# Variants of a minibinder against a DnaJ-related protein

The target is a DnaJ-related protein N-terminal domain-containing protein from Oceanospirillaceae.

Target sequence: MINPLLPEVLRYLRAHADESMTEYDLMQGLQRRHLFDDIDGNGLLALFRKHFLIMNALYDLQEVLWEEEHRVLDISPLHIELHADRTAGGDAGPDWYPELSEYYLDWRWFETTTEADVQDLMAGFWQRLKNTSTH

Starting binder sequence: GKLSKKEEKEVEKEAEKIVDELDEEVEKNGGEFSDKFLDIYDELAKLLKEKKYQPTDPKLFILVSLFSLIVNEVR

All structures and binding outcomes described here are computed predictions, not measurements.

1. Should N72M go into the affinity-maturation round? It is optional; predicted binding seems unaffected. In the binder's third helix, Asn72 rests against target Tyr24, and the longer methionine also reaches target Thr22. New contacts from the binder's first helix to target Phe125 and Arg128 bring no evident benefit either. The starting sequence remains the working design.

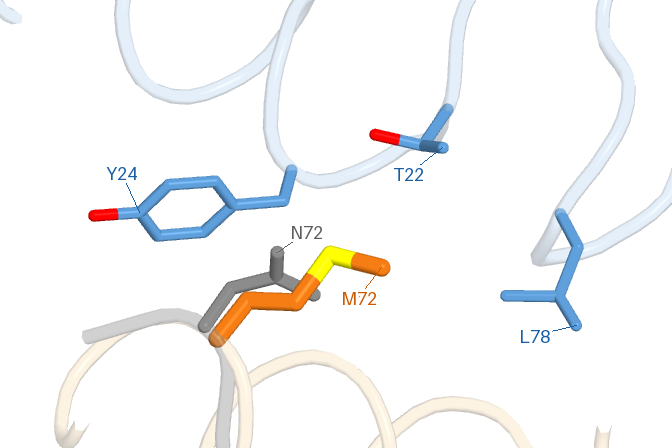
N72M with target Thr22, Tyr24 and Leu78, showing the old side chain in gray, the new one in orange and target residues in blue. Throughout, dashed lines are the polar contacts of just the one model drawn; a bond that most other predictions lack is treated as absent in the text.

2. Is the L22F variant predicted to be the better binder? No, it is predicted to be comparable, and is set aside. Neither leucine nor phenylalanine at this first-helix position makes a lasting contact with the target.

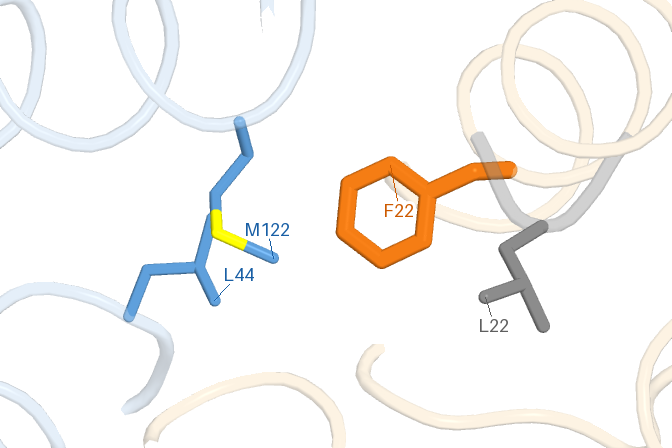
L22F near target Leu44 and Met122, with the old binder overlaid on the new pose.

3. What is the expected affinity change for F61Y? None to speak of. Binder Phe61, in the third helix, nestles among target His51, Met55, Ser76, Pro77, Leu100 and Tyr104. Tyrosine keeps the same neighbors, suggesting that its hydroxyl is tolerated but adds little. Phenylalanine stays.

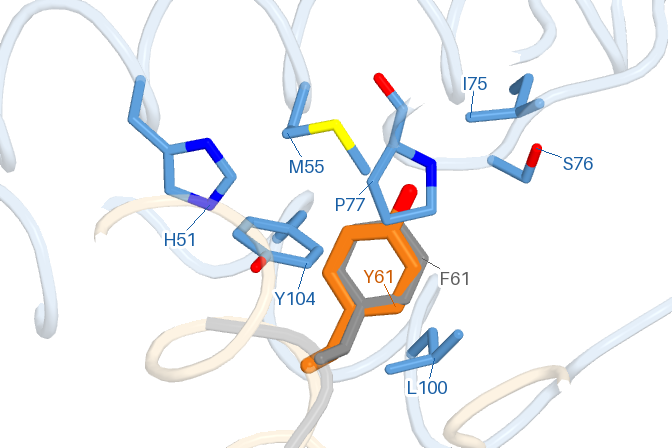
F61Y among target His51, Met55, Pro77, Leu100 and Tyr104.

4. Does E73Y make this a weaker binder in the predictions? Not weaker, just equivalent, so glutamate stays. In the third helix, binder Glu73 hydrogen-bonds to target Tyr24, whereas tyrosine lies against target Tyr24 and Met27. The added packing may offset the lost bond.

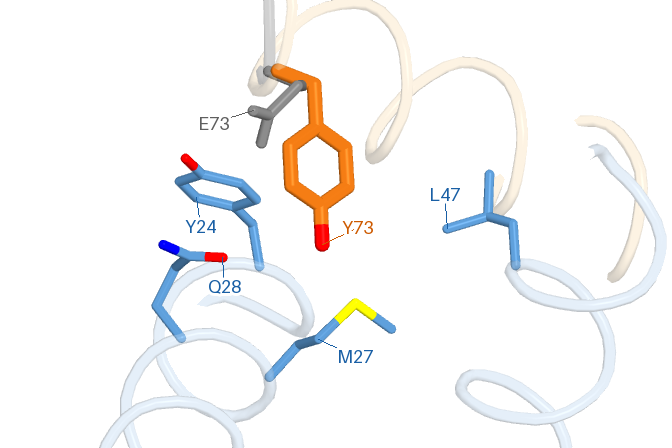
E73Y beside target Tyr24 and Met27.

5. Should L66M be avoided? Not necessarily; it is predicted to be neutral, though it is not kept. Binder Leu66, in the third helix, touches target Leu47, His51 and Met122. Methionine trades the histidine for target Leu44 and Phe48, so this largely hydrophobic patch appears to accept either side chain.

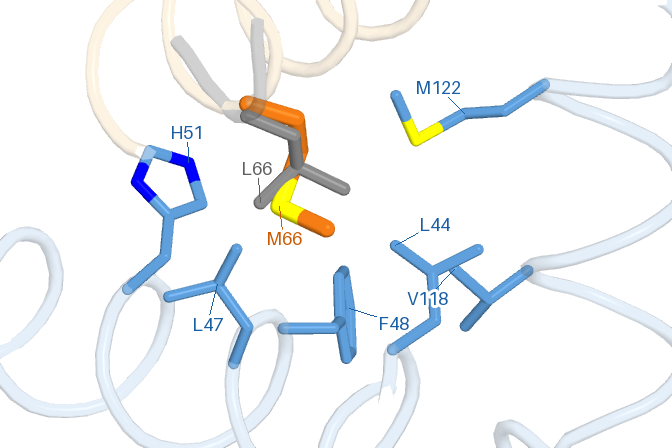
L66M with target Leu44, Leu47, Phe48, His51 and Met122.

6. Should Q54D go into the affinity-maturation round? No; it seems to undermine predicted binding severely. Gln54, in the binder loop before the third helix, lies against target Ser76 and Tyr97. Aspartate holds neither contact, the binder shifts, and its Glu73 loses the hydrogen bond to target Tyr24, although its Ile40 now meets target Trp126. A short, charged side chain probably covers this surface poorly.

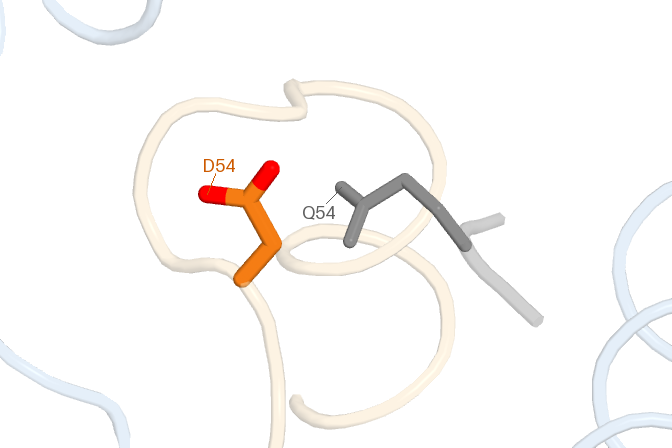
Q54D, with the old binder overlaid on the new pose and no target residue near enough to draw.

7. Is F67N predicted to give the better binder? No, a comparable one, and phenylalanine stays. Binder Phe67, in the third helix, contacts target Met122 and Trp126, while asparagine only grazes Met122. Binder Ser65 also gains a contact with target His51. The aromatic ring appears dispensable here.

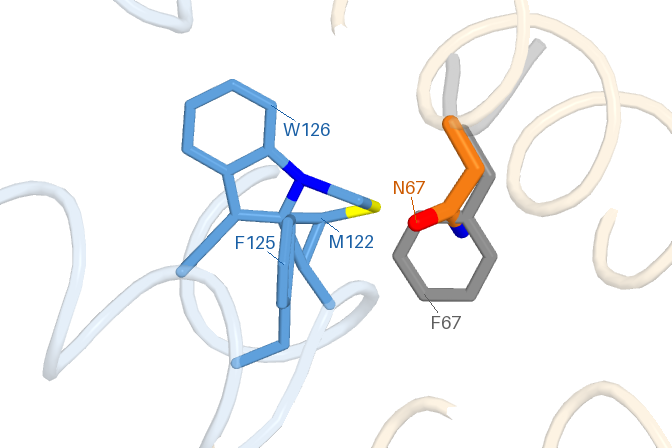
F67N near target Met122, Phe125 and Trp126.

8. What affinity change is expected from L48I? Essentially none, so leucine stays. Both isomers reach target Leu78 from the binder's second helix. Elsewhere, binder Ser65 gains a hydrogen bond to target Glu23 and a contact with target His51, which binder Leu66 no longer touches.

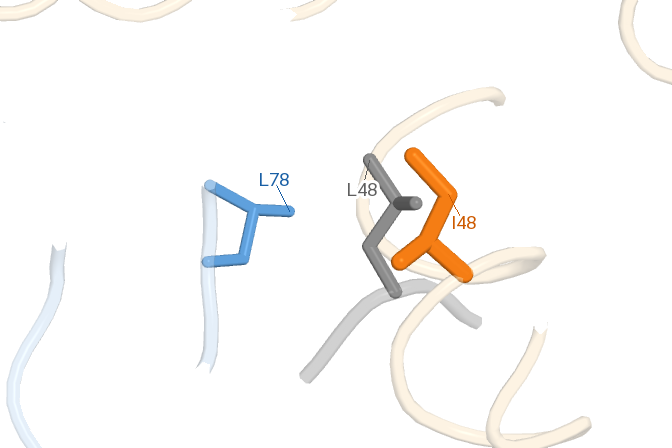
L48I beside target Leu78.

9. Might L60I weaken predicted binding? No, it leaves it about the same, and is not adopted. Although this position lies in the binder's third helix, neither side chain engages the target consistently.

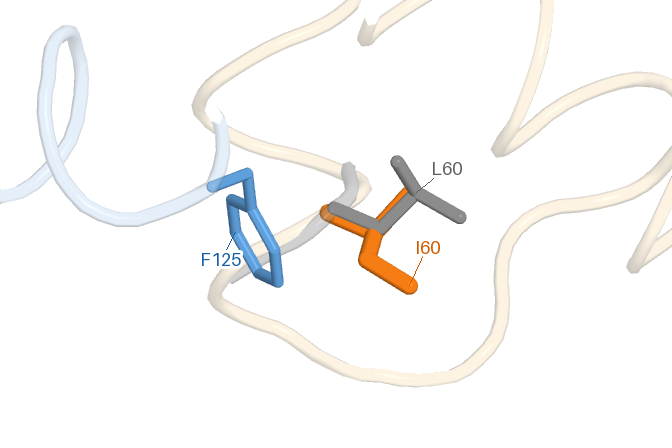
L60I with target Phe125.

10. Should L63R be avoided? No, it boosts predicted binding and enters the working design. In the third helix, binder Leu63 touches target Met122, whereas arginine lies against target Leu121. Arginine's long stem can pack while its tip remains available for polar interactions, which may suit this spot, but the exchange of contacts alone does not explain the gain.

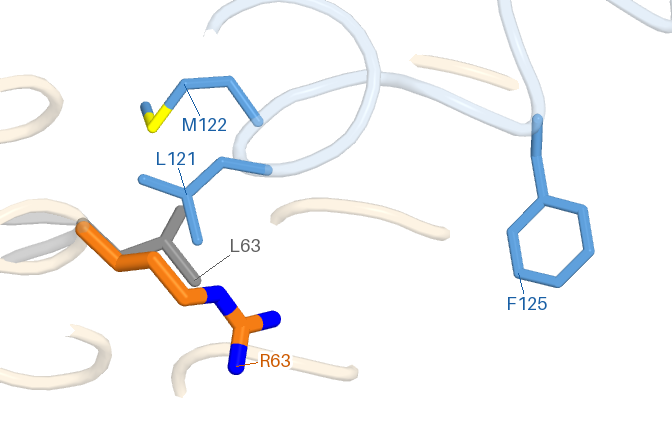
L63R with target Leu121, Met122 and Phe125.

11. Does Q54I belong in the affinity-maturation round? Yes; it seems to strengthen predicted binding, and joins L63R in the working design. Before the change, the binder's loop residue Gln54 touches target Ser76, Tyr97 and, in this background, Leu100. Isoleucine keeps only Ser76 and Tyr97, so the benefit may come from a better hydrophobic match to the tyrosine ring. That would also fit the poor result with aspartate.

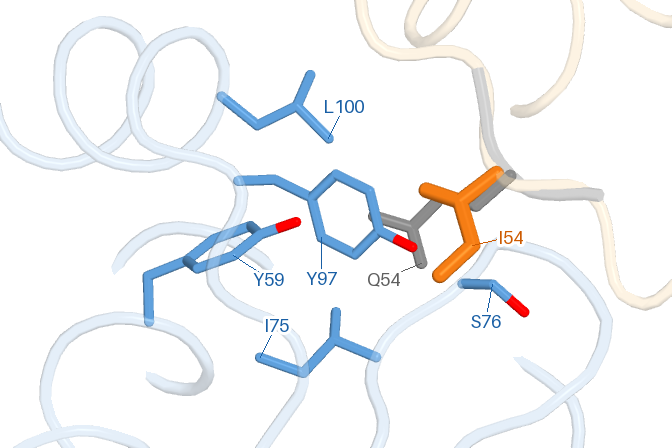
Q54I with target Ser76, Tyr97 and Leu100.

12. Is the D23N variant predicted to bind better than the working design? No, about equally, so aspartate stays. Binder Asp23, in the first helix, only brushes target Met122 and Phe125. Asparagine settles against target Met122 and Ala123 and hydrogen-bonds to the Met122 backbone, showing that closer contact need not improve a prediction.

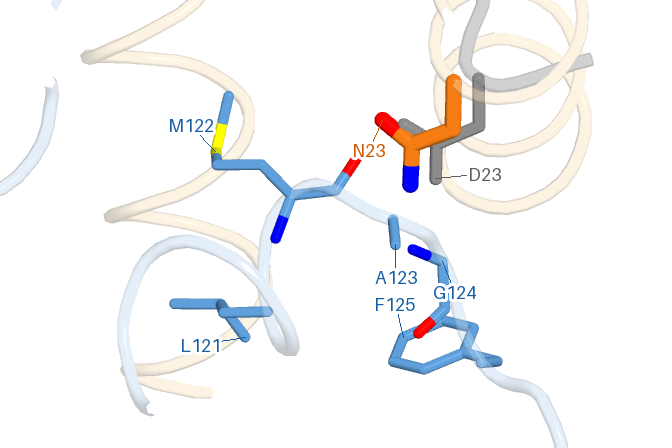
D23N near target Met122, Ala123 and Phe125.

13. What is the expected affinity change for D23Y? A decrease, so it is dropped. Where aspartate makes only glancing contact, tyrosine presses on target Met122 and Ala123 and hydrogen-bonds to the backbone of target Leu121. Meanwhile, binder Arg63 loses the bond it makes to that backbone in the working design. The bulky ring may crowd this edge of the interface.

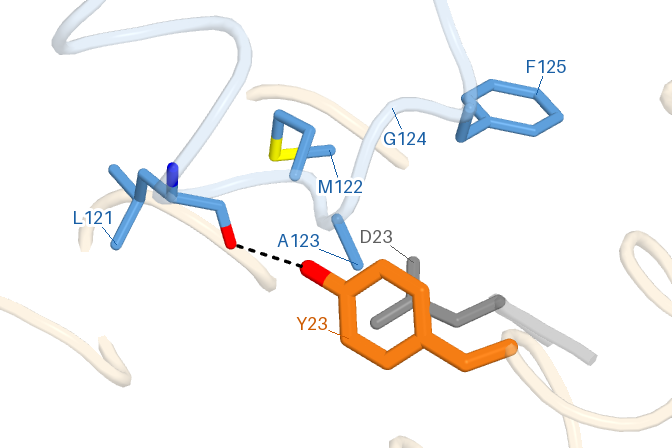
D23Y near target Leu121, Met122 and Ala123.

14. Would E27R be expected to make a weaker binder? Not weaker, just equivalent, and it is left out. Binder Glu27, in the first helix, skims target Gln127. Arginine rests on target Gly124 and Gln127, and binder Val26 also reaches that glycine, but these peripheral contacts appear to count for little.

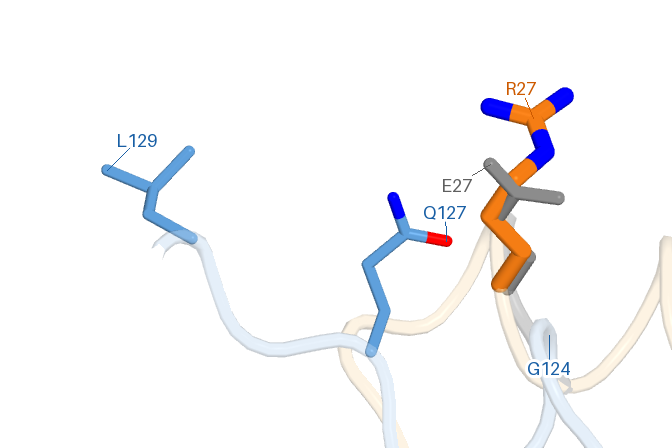
E27R with target Gly124, Gln127 and Leu129.

15. Should T56R be avoided? No, it improves predicted binding and joins L63R and Q54I in the working design. Binder Thr56, in the loop, leans on target Tyr97. Arginine keeps that contact, lies along target Glu99 and forms a salt bridge with it. Its reach and complementary charge are the likely reasons for the gain.

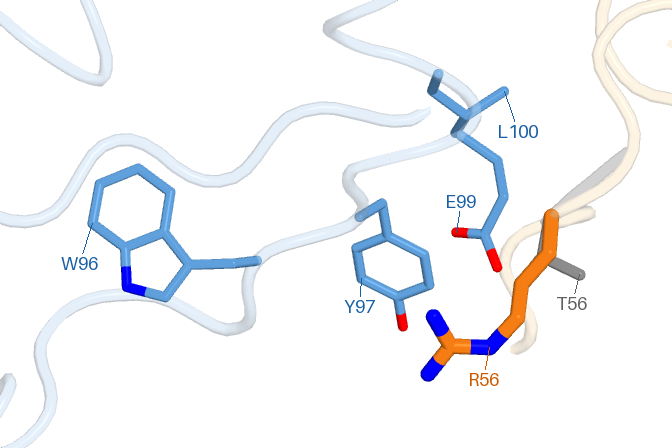
T56R with target Tyr97 and Glu99.

16. Should V64W go into the affinity-maturation round? No; it seems to undermine predicted binding. Binder Val64, in the third helix, sits against target Pro77, while tryptophan finds no stable partner. Binder Arg56 loses its packing and salt bridge with target Glu99, and binder Lys49 leaves target Leu78. New contacts elsewhere, to target Phe48, Trp96 and Tyr97, do not compensate. The ring is probably too large for this site.

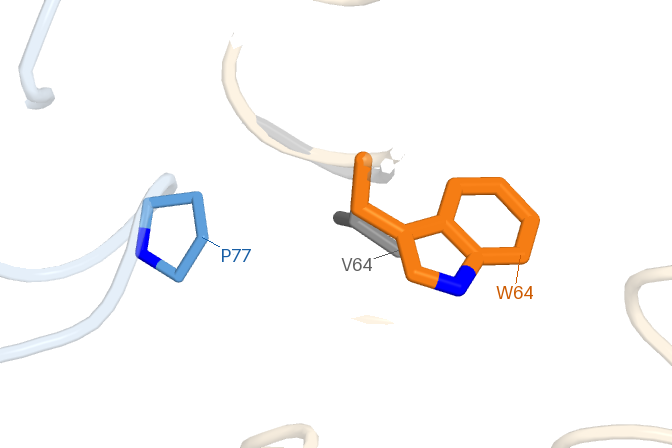
V64W beside target Pro77.

17. Is the D23E variant predicted to be the better binder? No, it is predicted comparable, and aspartate stays. Binder Asp23 now lightly touches target Met122 and Trp126, whereas glutamate packs against target Met122 and Ala123. Binder Arg63 again loses its hydrogen bond to target Leu121, so that loss alone is unlikely to explain the D23Y result.

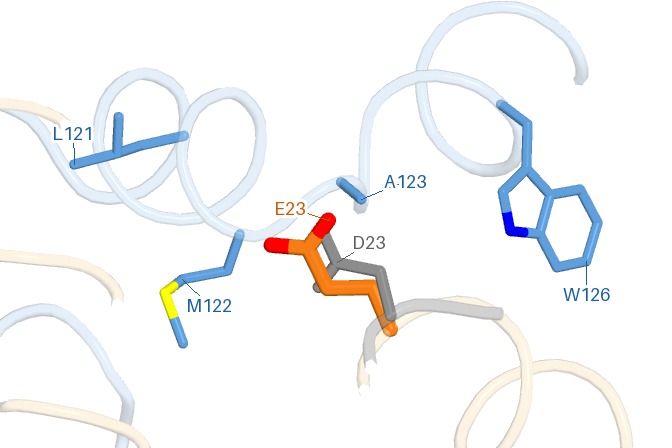
D23E with target Leu121, Met122, Ala123 and Trp126.

18. What affinity change is expected from N72I? A large decrease, so asparagine stays. Both side chains touch target Tyr24 from the third helix, and the only contact lost is the packing of binder Arg56 against target Glu99. This hardly explains so large a drop. Since methionine is tolerated in the starting design, isoleucine's branching near the backbone may be the difficulty.

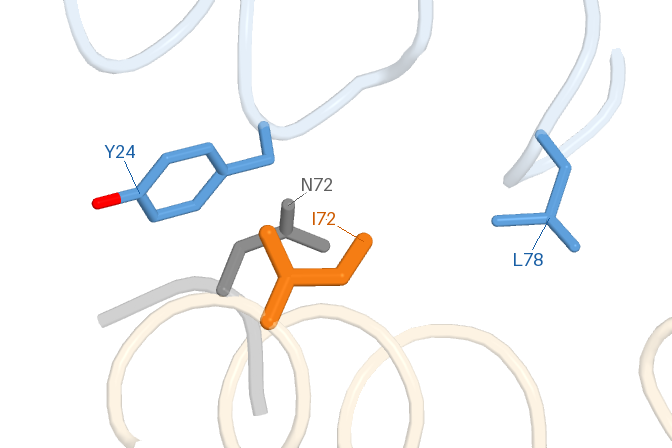
N72I near target Tyr24 and Leu78.

19. Does K59N weaken predicted binding? No, the two are equivalent, and lysine stays. Both residues contact target Leu121 from early in the binder's third helix, suggesting that the positive charge is not needed there.

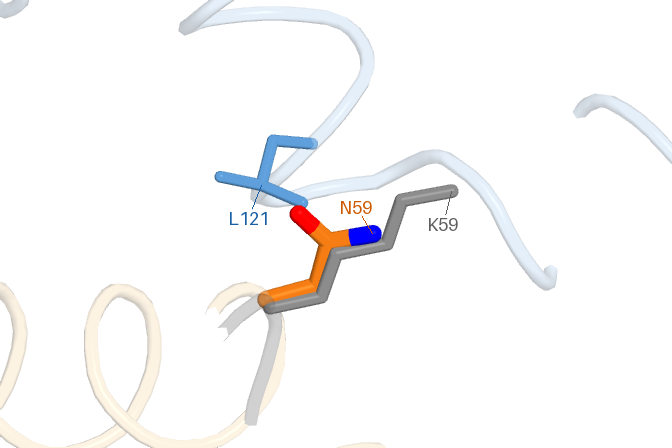
K59N beside target Leu121.

The best design overall carries Q54I, T56R and L63R, and is predicted to bind far better than the start, with a confidently modelled interface.

Final binder sequence: GKLSKKEEKEVEKEAEKIVDELDEEVEKNGGEFSDKFLDIYDELAKLLKEKKYIPRDPKLFIRVSLFSLIVNEVR

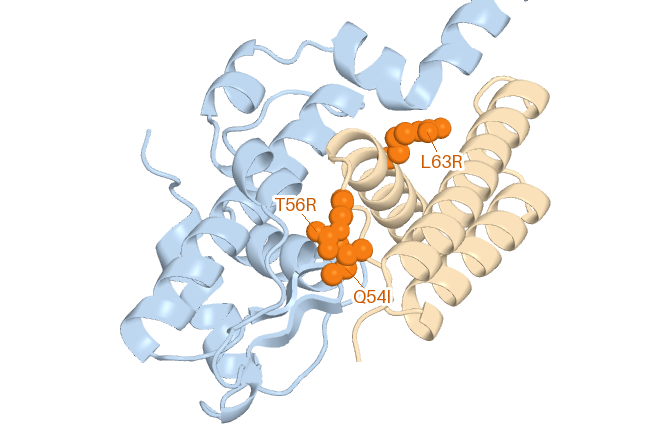
The final complex, with the target in pale blue, the binder in pale orange and the side chains from Q54I, T56R and L63R as orange spheres.

The predictions favor a binder whose third helix lays hydrophobic side chains along the target. An aromatic residue at binder position 61, phenylalanine or tyrosine, occupies the pocket around target His51, Met55, Leu100 and Tyr104. Binder Pro58, Ile62, Leu69, Ile70 and either leucine or methionine at 66 cover the adjoining surface, including target Met27, Leu47, Phe48 and Tyr103. From the second helix, binder Leu48 and Lys49 meet target Leu78.

The predicted gains lie around this core. They favor a hydrophobic isoleucine at binder position 54 against target Ser76 and Tyr97, a long, positive arginine at 56 paired with target Glu99, and another arginine at 63, which in the final design both touches target Leu121 and hydrogen-bonds to its backbone.

The predictions also favor keeping the binder's compact valine at 64 and its asparagine at 72. They argue most strongly against aspartate at 54 and isoleucine at 72, and also against bulky tryptophan at 64 or tyrosine at 23. Extra contacts from the binder's first helix bring no predicted advantage in these variants.